The target was an OmpR/PhoB-type domain-containing protein from Bacillota.

Target sequence: MNPVEIDKHIFYDPEQKKLICDHKTIELTPYQTKILDLLVKADGHVVLRKDLMIALWQTEQYIGAGTLTTHISRLRQKLKKETGTPIICTAKGKGYYVPQTVEK

Starting minibinder sequence: SSSSSSSEAEADQALFLRLVAQLIEVGSEDQRRMLQIIRSPPDEPTPEEARILNRIPEEVVDQVEEELDEIWAEVERARRRRRQQ

Predicted starting complex, target first:
């Protein structure tokens, strides 16, 4: 299965769940990997905050938007540092998405 | 000077922390613990840590993310124009 091109020089391998930039694997935590995997597999569509929280922690009862935004902010900062772009965008009041670099 | 990308990440985290601190009304000890967690968030927060972070109102989360997203969206649009040229 081929890596998904997120941006020029930036690829995500859905089989190995690894982010690759300029042929280097970017180290992500398991939670950072789960977030990125869900967003990339959504193919540019918005993934709701509640869906991310359930996938990450199997509940939204004690985990809320404040916890999620902290993880998203940290992940975006890591991605900017490692690849030059935060990759992840916010859909105000809904959730997050990874823009498609190639339309179809 | 060669650590500019690390400095940008620290500046963005400081902005996130400042916005959260300005918009929440919690006691100084809870604020201190919250900011400490945000500065170095654990991958798997404990229920207590999650409860502290969840004291950030959803409206504040939306506002902070909107402000950060606007900054990043402008950078991303400029980057895309350069790549598409």
């Amino acid at each position: 299965m081929n890596p998904v091109e997120i941006d020029k020089h930036i690829f995500y391998d859905p089989e190995q769940k690894k982010l690759i930039c300029d042929h280097k694997t970017i180290e992500l935590t398991p939670y950072q990997t789960k977030i990125l995997d869900l967003l990339v597999k959504a193919d540019g569509h918005v993934v709701l905050r509640k869906d991310l929280m359930i996938a990450l922690w199997q509940t939204e009862q004690y985990i809320g938007a404040g916890t999620l935004t902290t993880h998203i902010s940290r992940l975006r900062q890591k991605l900017k540092k490692e690849t030059g772009t935060p990759i992840i965008c916010t859909a105000k009041g809904k959730g997050y998405y990874v823009p498609q670099t190639v339309e179809k | 000077s060669s650590s500019s990308s690390s400095s940008e990440a620290e500046a963005d985290q400081a902005l996130f922390l400042r916005l959260v601190a300005q918009l929440i009304e919690v006691g100084s000890e809870d604020q201190r613990r919250m900011l400490q967690i945000i500065r170095s968030p654990p991958d798997e927060p404990t229920p207590e840590e999650a409860r502290i972070l969840n004291r950030i109102p959803e409206e504040v989360v939306d506002q902070v993310e909107e402000e950060l997203d606007e900054i990043w969206a402008e950078v991303e649009r400029a980057r895309r124009r350069r790549r598409q040229q």

All structures and binding changes here were predicted by computer, not measured in the lab.

Carrying I38M in round 1, the binder was predicted to bind better than the starting design. Its I38, in helix 2, rested against the target's T70, and methionine kept the same partner. The longer, unbranched side chain may have settled more comfortably against the threonine, though no new contact explained the gain. This variant became the parent, the best design so far and the base for further swaps.

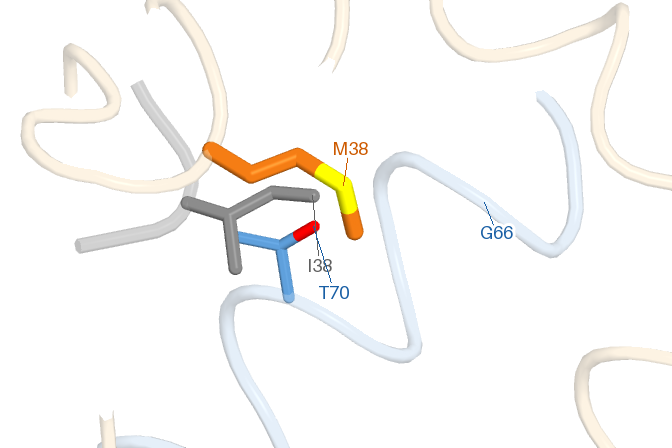
I38M beside target G66 and T70, with the old side chain in gray, the new one in orange and target residues in blue. Throughout, dashed lines are the polar contacts of just the one model drawn; the text goes by what most predictions agree on, which may be fewer bonds.

In round 2, the computed verdict on Q13M was essentially unchanged binding. The binder's Q13, in helix 1, only grazed target Q77, whereas methionine lay against both Q77 and R74. The extra contact brought no clear advantage, and the swap was not kept.

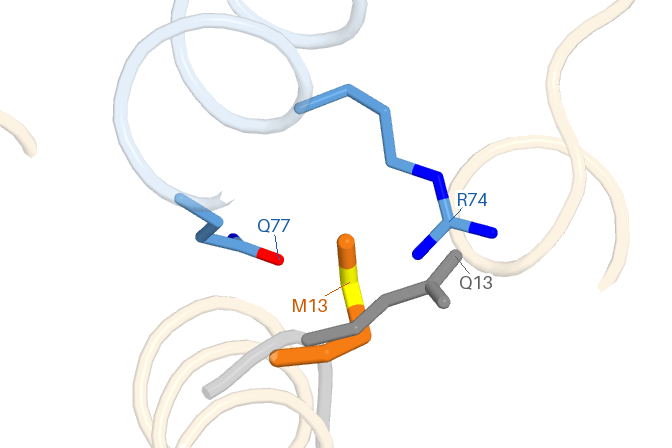
Q13M with target R74 and Q77.

In this binder, round 3's E44D made little difference to predicted binding. The binder's loop residue E44 leaned on target Y31 and hydrogen-bonded to it. Aspartate, with the same charge but one carbon less reach, only brushed target Y31 and W57, and binder S5 also lost touch with target K81. These contacts seemed dispensable, and the parent stayed as it was.

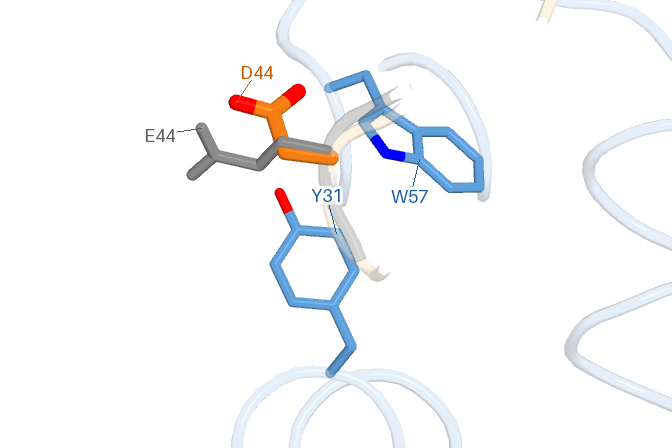
E44D with target Y31 and W57.

Round 4's E44D+A50I+D62E appeared to impair modelled binding severely. In the parent, E44 engaged target Y31, A50 in helix 3 sat against target Y62 and I63, and D62 in helix 4 formed a salt bridge with target R49. The variant could not be placed reliably on the target and was dropped. E44D alone had been tolerated, which cast suspicion on the other two swaps or on the combination.

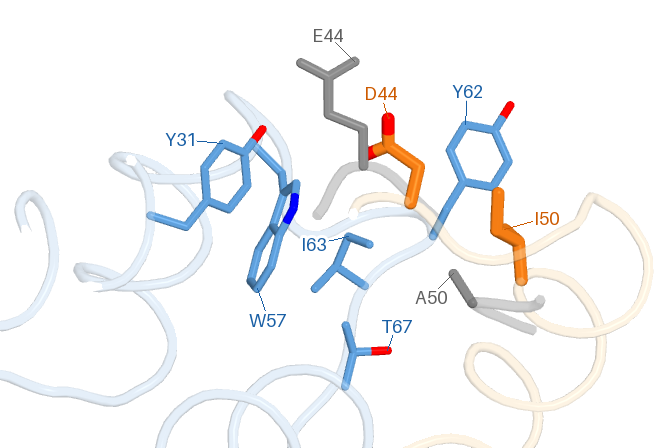
E44D and A50I laid onto the parent's pose, near target Y31, W57, Y62, I63 and T67.

Round 5 evaluated A50F, which hurt predicted binding badly. The binder's small A50 had nestled against target Y62 and I63, and with phenylalanine there, no convincing bound arrangement emerged. A rigid aromatic ring was probably more than that spot could accommodate, so alanine stayed.

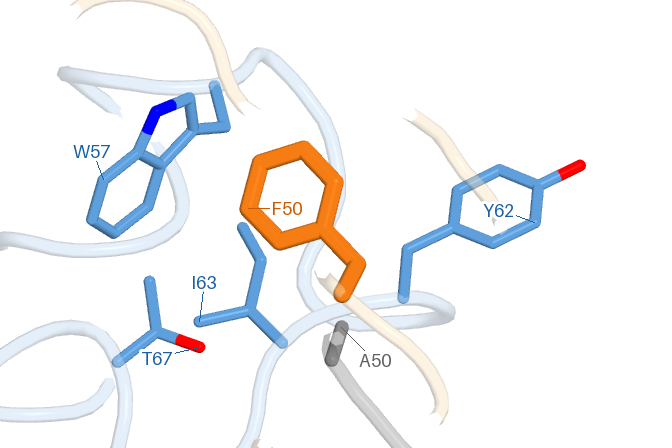
A50F among target W57, Y62, I63 and T67.

With S5Y in place for round 6, the binder was predicted to roughly match the parent. Its S5, in the N-terminal loop, touched target K81, while tyrosine found no lasting partner. As in round 3, losing that contact seemed to cost little. The swap was not carried forward.

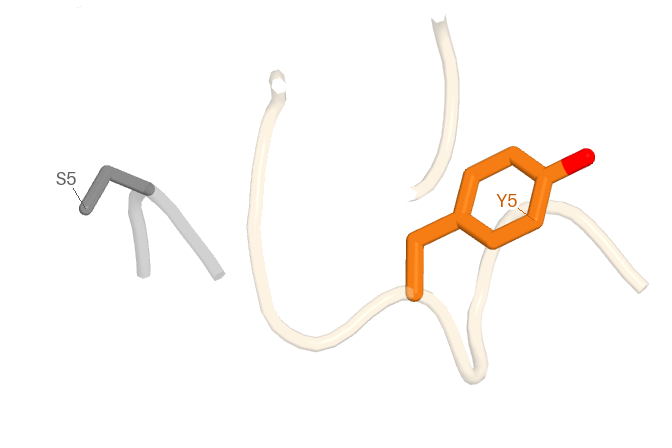
S5Y, with the parent laid onto the variant's pose.

Carrying D62I in round 7, the binder was expected to bind far worse than the parent. Its D62 had paired with target R49, rested against K92 and hydrogen-bonded to the backbone of G93. Isoleucine can supply neither the charge nor the side-chain hydrogen bond, a likely reason that the variant had no dependable placement. Aspartate stayed.

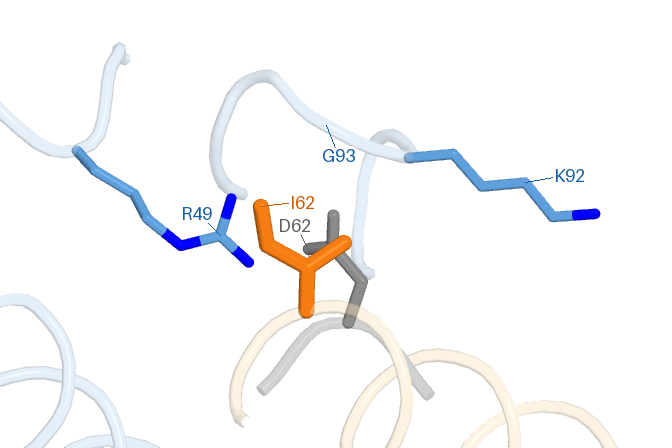
D62I with target R49, K92 and G93.

The verdict on round 8's D43A+A50I+L53A was improved binding in the prediction. The binder shifted on the target. In its loop, D43 had contacted target Y31 and made a backbone hydrogen bond to W57, while A43 made one to target R74 instead. In helix 3, position 50 moved from target Y62 and I63 to T67, and position 53 moved from T67 to G66.

Elsewhere, binder F16 traded target S73 for Q77, and binder M34 and I37 gained contacts with target G66 and T70, respectively. Binder S5 and D12 let go of target K81 and Q77. Enlarging one helix 3 side chain while trimming another may have let the helix reseat, but no single swap could be credited. All three entered the new parent.

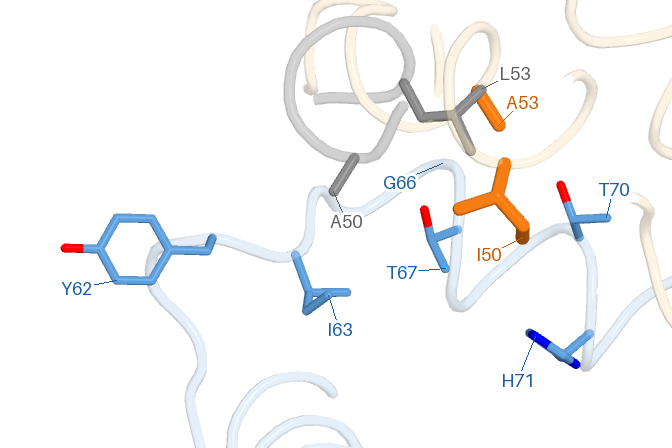
L53A and A50I with target Y62, I63, G66, T67, T70 and H71.

In this binder, round 9's M38E sharply reduced predicted binding. The parent's M38 now lay against target T69 and S73, with backbone hydrogen bonds to S73 and Q77. Glutamate left the binder without a trustworthy docked position, plausibly because burying a charge against these uncharged residues was costly. The swap was discarded.

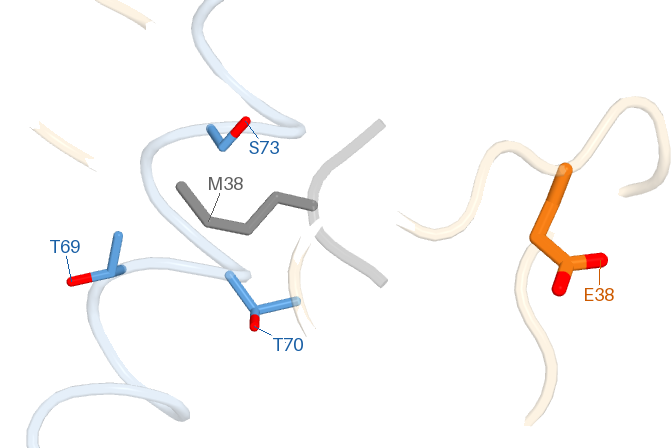
M38E laid onto the parent's pose, beside target T69, T70 and S73.

Round 10's D12E+P45W+E49D appeared to weaken computed binding greatly. The binder took up a different pose, in which position 12, in helix 1, exchanged its salt bridge to target K80 for one to R74. Its loop residue P45 had fitted against target T70, H71 and R74, but tryptophan merely skimmed Y62. In helix 3, binder E49 had paired with target R74, while the shorter aspartate had no stable partner. Any of these losses could have mattered, and none of the swaps was kept.

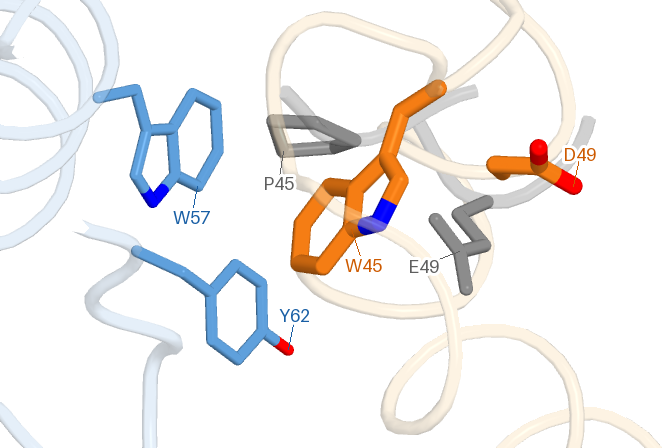
P45W and E49D near target W57 and Y62, with the parent laid onto the variant's pose.

Round 11 tested E44Y, which hurt predicted binding. In this parent, E44 hydrogen-bonded to target T29. Tyrosine made no consistent contact, and the binder sat in a different pose. The glutamate may have helped position the loop, and it was retained.

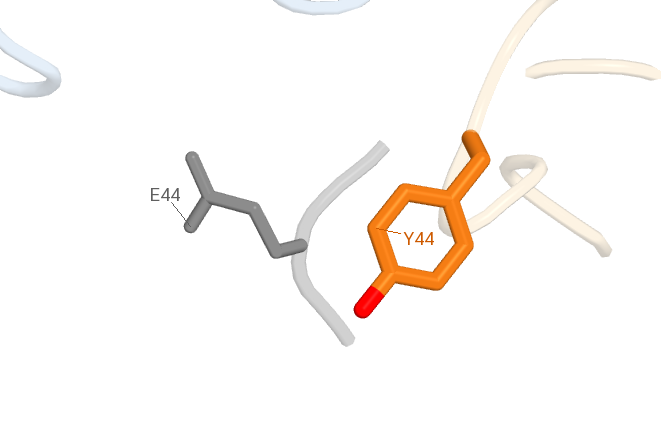
E44Y, with the parent superimposed on the variant's pose.

With Q13M in place for round 12, the binder was predicted to outbind the parent. Its Q13 had only just reached target K81, whereas methionine nestled against Q77, K80 and K81. Lysine and glutamine have hydrocarbon stems beneath their polar tips, which can suit a flexible, greasy neighbor. The same swap had been neutral in round 2, so the intervening shift in pose had probably given it a better site. This time it joined the parent.

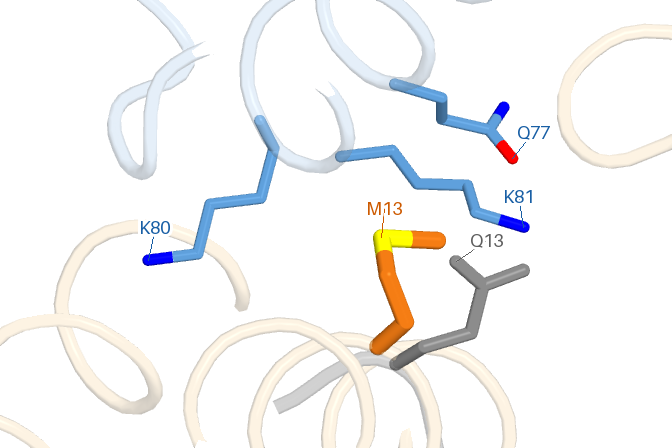
Q13M with target Q77, K80 and K81.

Carrying S40N in round 13, the binder was modelled as binding far worse than the parent. Its loop residue S40 made only glancing contact with target R74, and asparagine held on to nothing. The pose shifted: binder E65 gained a salt bridge to target R76 and a hydrogen bond to T90, but binder D12 lost target K80, and binder M13 lost target Q77. Serine may have mattered mainly for the loop's shape, and it stayed.

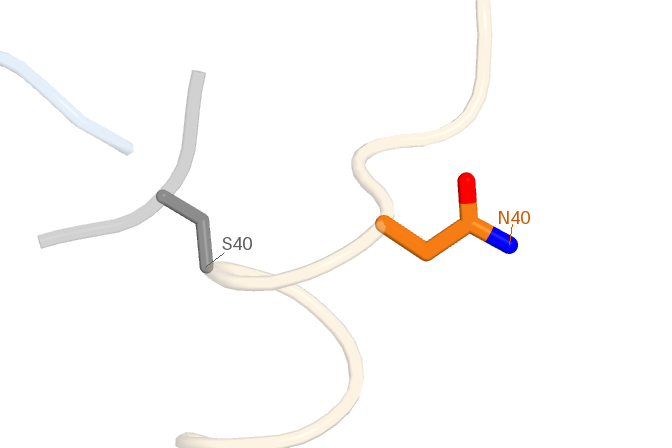
S40N, with the parent laid onto the variant's pose.

For round 14, the predicted verdict on S1G+R39A+E65D was reduced binding. The binder's first residue had no regular partner either way, and position 39, in helix 2, remained at the fringe of the interface. The clearest change was in helix 4, where aspartate kept E65's hydrogen bond to target Y96 and touched T69, but lost the R49 salt bridge and the T90 contact. Shorter reach was a plausible cause, although E65D was not tested alone. The parent was unchanged.

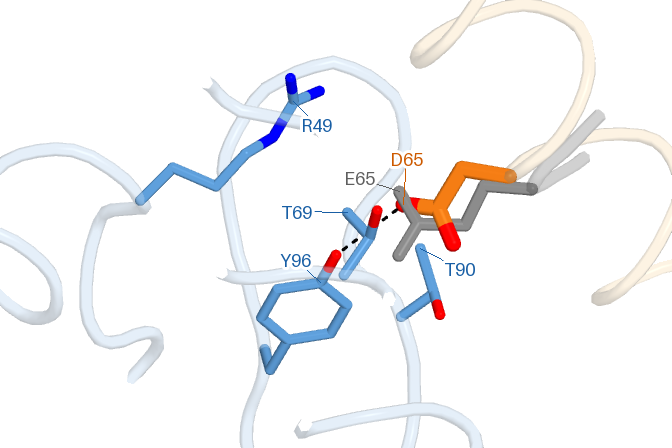
E65D with target R49, T69, T90 and Y96.

In this binder, round 15's I37H+I50H+L68H cut predicted binding steeply. Its I37, in helix 2, had rested on target T70 and made a backbone hydrogen bond to R74. Its I50 had covered target T67, and its L68, in helix 4, had brushed target S73. With three hydrophobic side chains replaced by more polar rings, no reliable complex emerged, perhaps because both the interface and the binder's own packing suffered. The set was dropped.

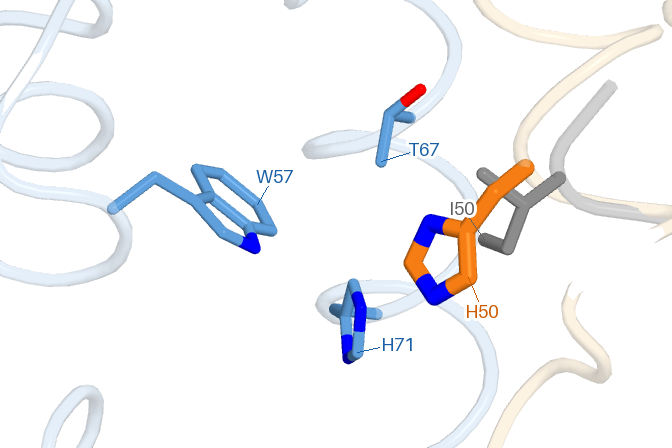
I50H with target W57, T67 and H71.

Round 16's E44D appeared to impair modelled binding heavily. The parent's E44 only skirted target T29, Y31, H71 and R74, yet with aspartate those light contacts vanished and the binder adopted another pose. The contacts alone did not explain so large a drop. A swap tolerated in round 3 was costly in this background, and glutamate stayed.

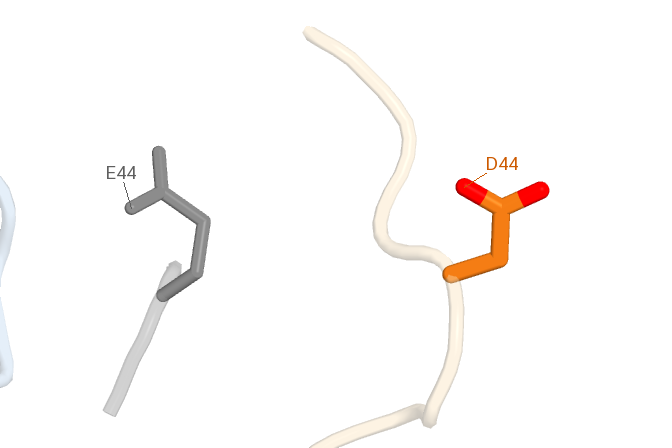
E44D, with the parent superimposed on the variant's pose.

Round 17 evaluated M38L+S40Y+W72E, which did great harm to predicted binding. The parent's M38 had lain against target T69 and S73, its S40 had grazed target R74, and its W72, in helix 4, had spread across target R76, Q77, K80 and P86. The variant found no credible placement and was set aside. Glutamate might look suited to those basic neighbors, but it gave up a broad packing surface. The other two swaps could equally have contributed.

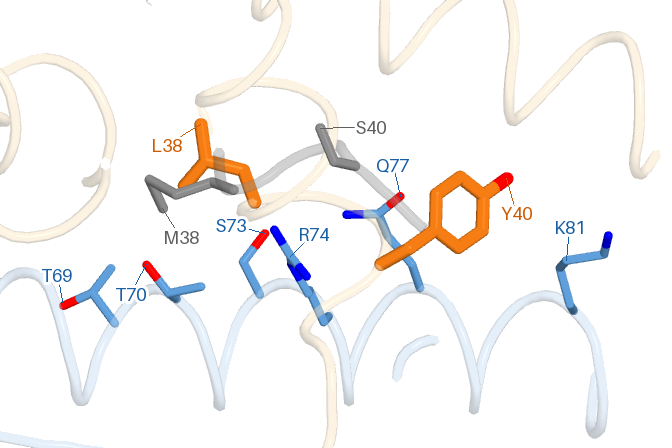
M38L and S40Y laid onto the parent's pose, near target T69, T70, S73, R74, Q77 and K81.

With M38I+P42Q+W72F in place for round 18, the binder was predicted to outperform the parent. Its restored I38 touched target S73 and kept the backbone hydrogen bond to Q77. In the loop, Q42 preserved proline's backbone hydrogen bond to target R74. Binder F72 covered the same target residues as tryptophan, suggesting that a smaller aromatic ring was enough.

Elsewhere, binder E65 gained a hydrogen bond to target T69 while losing contact with T90, and target K80 lost binder M13 but gained a salt bridge from binder E76. The swaps were kept together, and their separate contributions remained unknown.

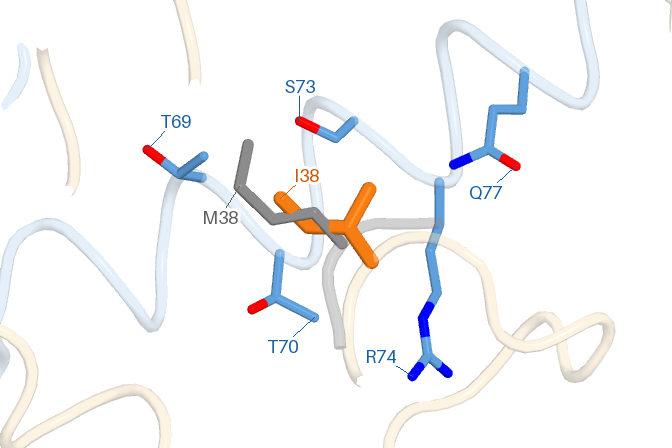
M38I with target T69, T70, S73, R74 and Q77.

That variant was the best overall, with far better predicted binding than the start and a confidently modelled interface. It carried Q13M+P42Q+D43A+A50I+L53A+W72F, with position 38 back at isoleucine.

Final sequence: SSSSSSSEAEADMALFLRLVAQLIEVGSEDQRRMLQIIRSPQAEPTPEEIRIANRIPEEVVDQVEEELDEIFAEVERARRRRRQQ

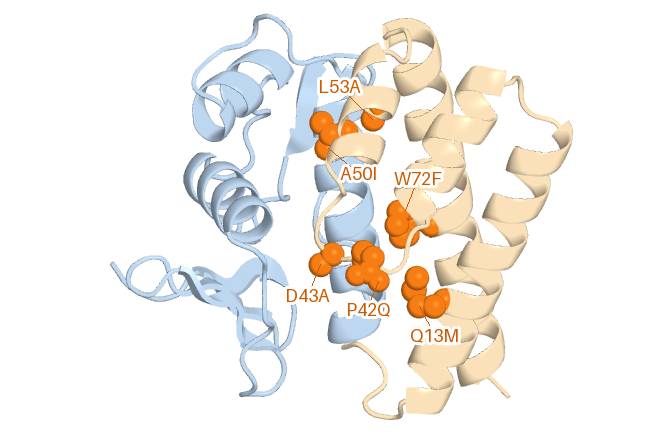
The whole final complex, with the target in pale blue, the binder in pale orange and side chains that differ from the start as orange spheres.

Against this target, the predictions favored a binder with acidic side chains facing the basic surface. On helix 4, binder E58, D62 and E65 paired with target R49, while binder E66, D69 and E76 paired with target K92, R76 and K80, respectively. On helix 3, binder E49 met target R74, and the binder's polar N54 hydrogen-bonded to target T67 and the backbone of Y62 and G64.

Between those polar anchors, they favored hydrophobic side chains of fitting size: an aromatic ring at binder position 72 across target R76, Q77, K80 and P86, methionine at 13 against target K81, and isoleucine or methionine at 38 by target S73. Binder I37 and P45 covered target T70, and the I50 and A53 pair sat over target T67 and G66.

The predictions disfavored a hydrophobic replacement for binder D62, a negative charge at 38 and, in the early pose, phenylalanine at 50. Shortening binder E49 or E65, or removing the ring at 72, looked risky too, though those changes were seen only in combinations. Once the pose had shifted, the loop's S40 and E44 were best left alone despite their light contacts, a sign that a swap's predicted effect depended on the parent that carried it.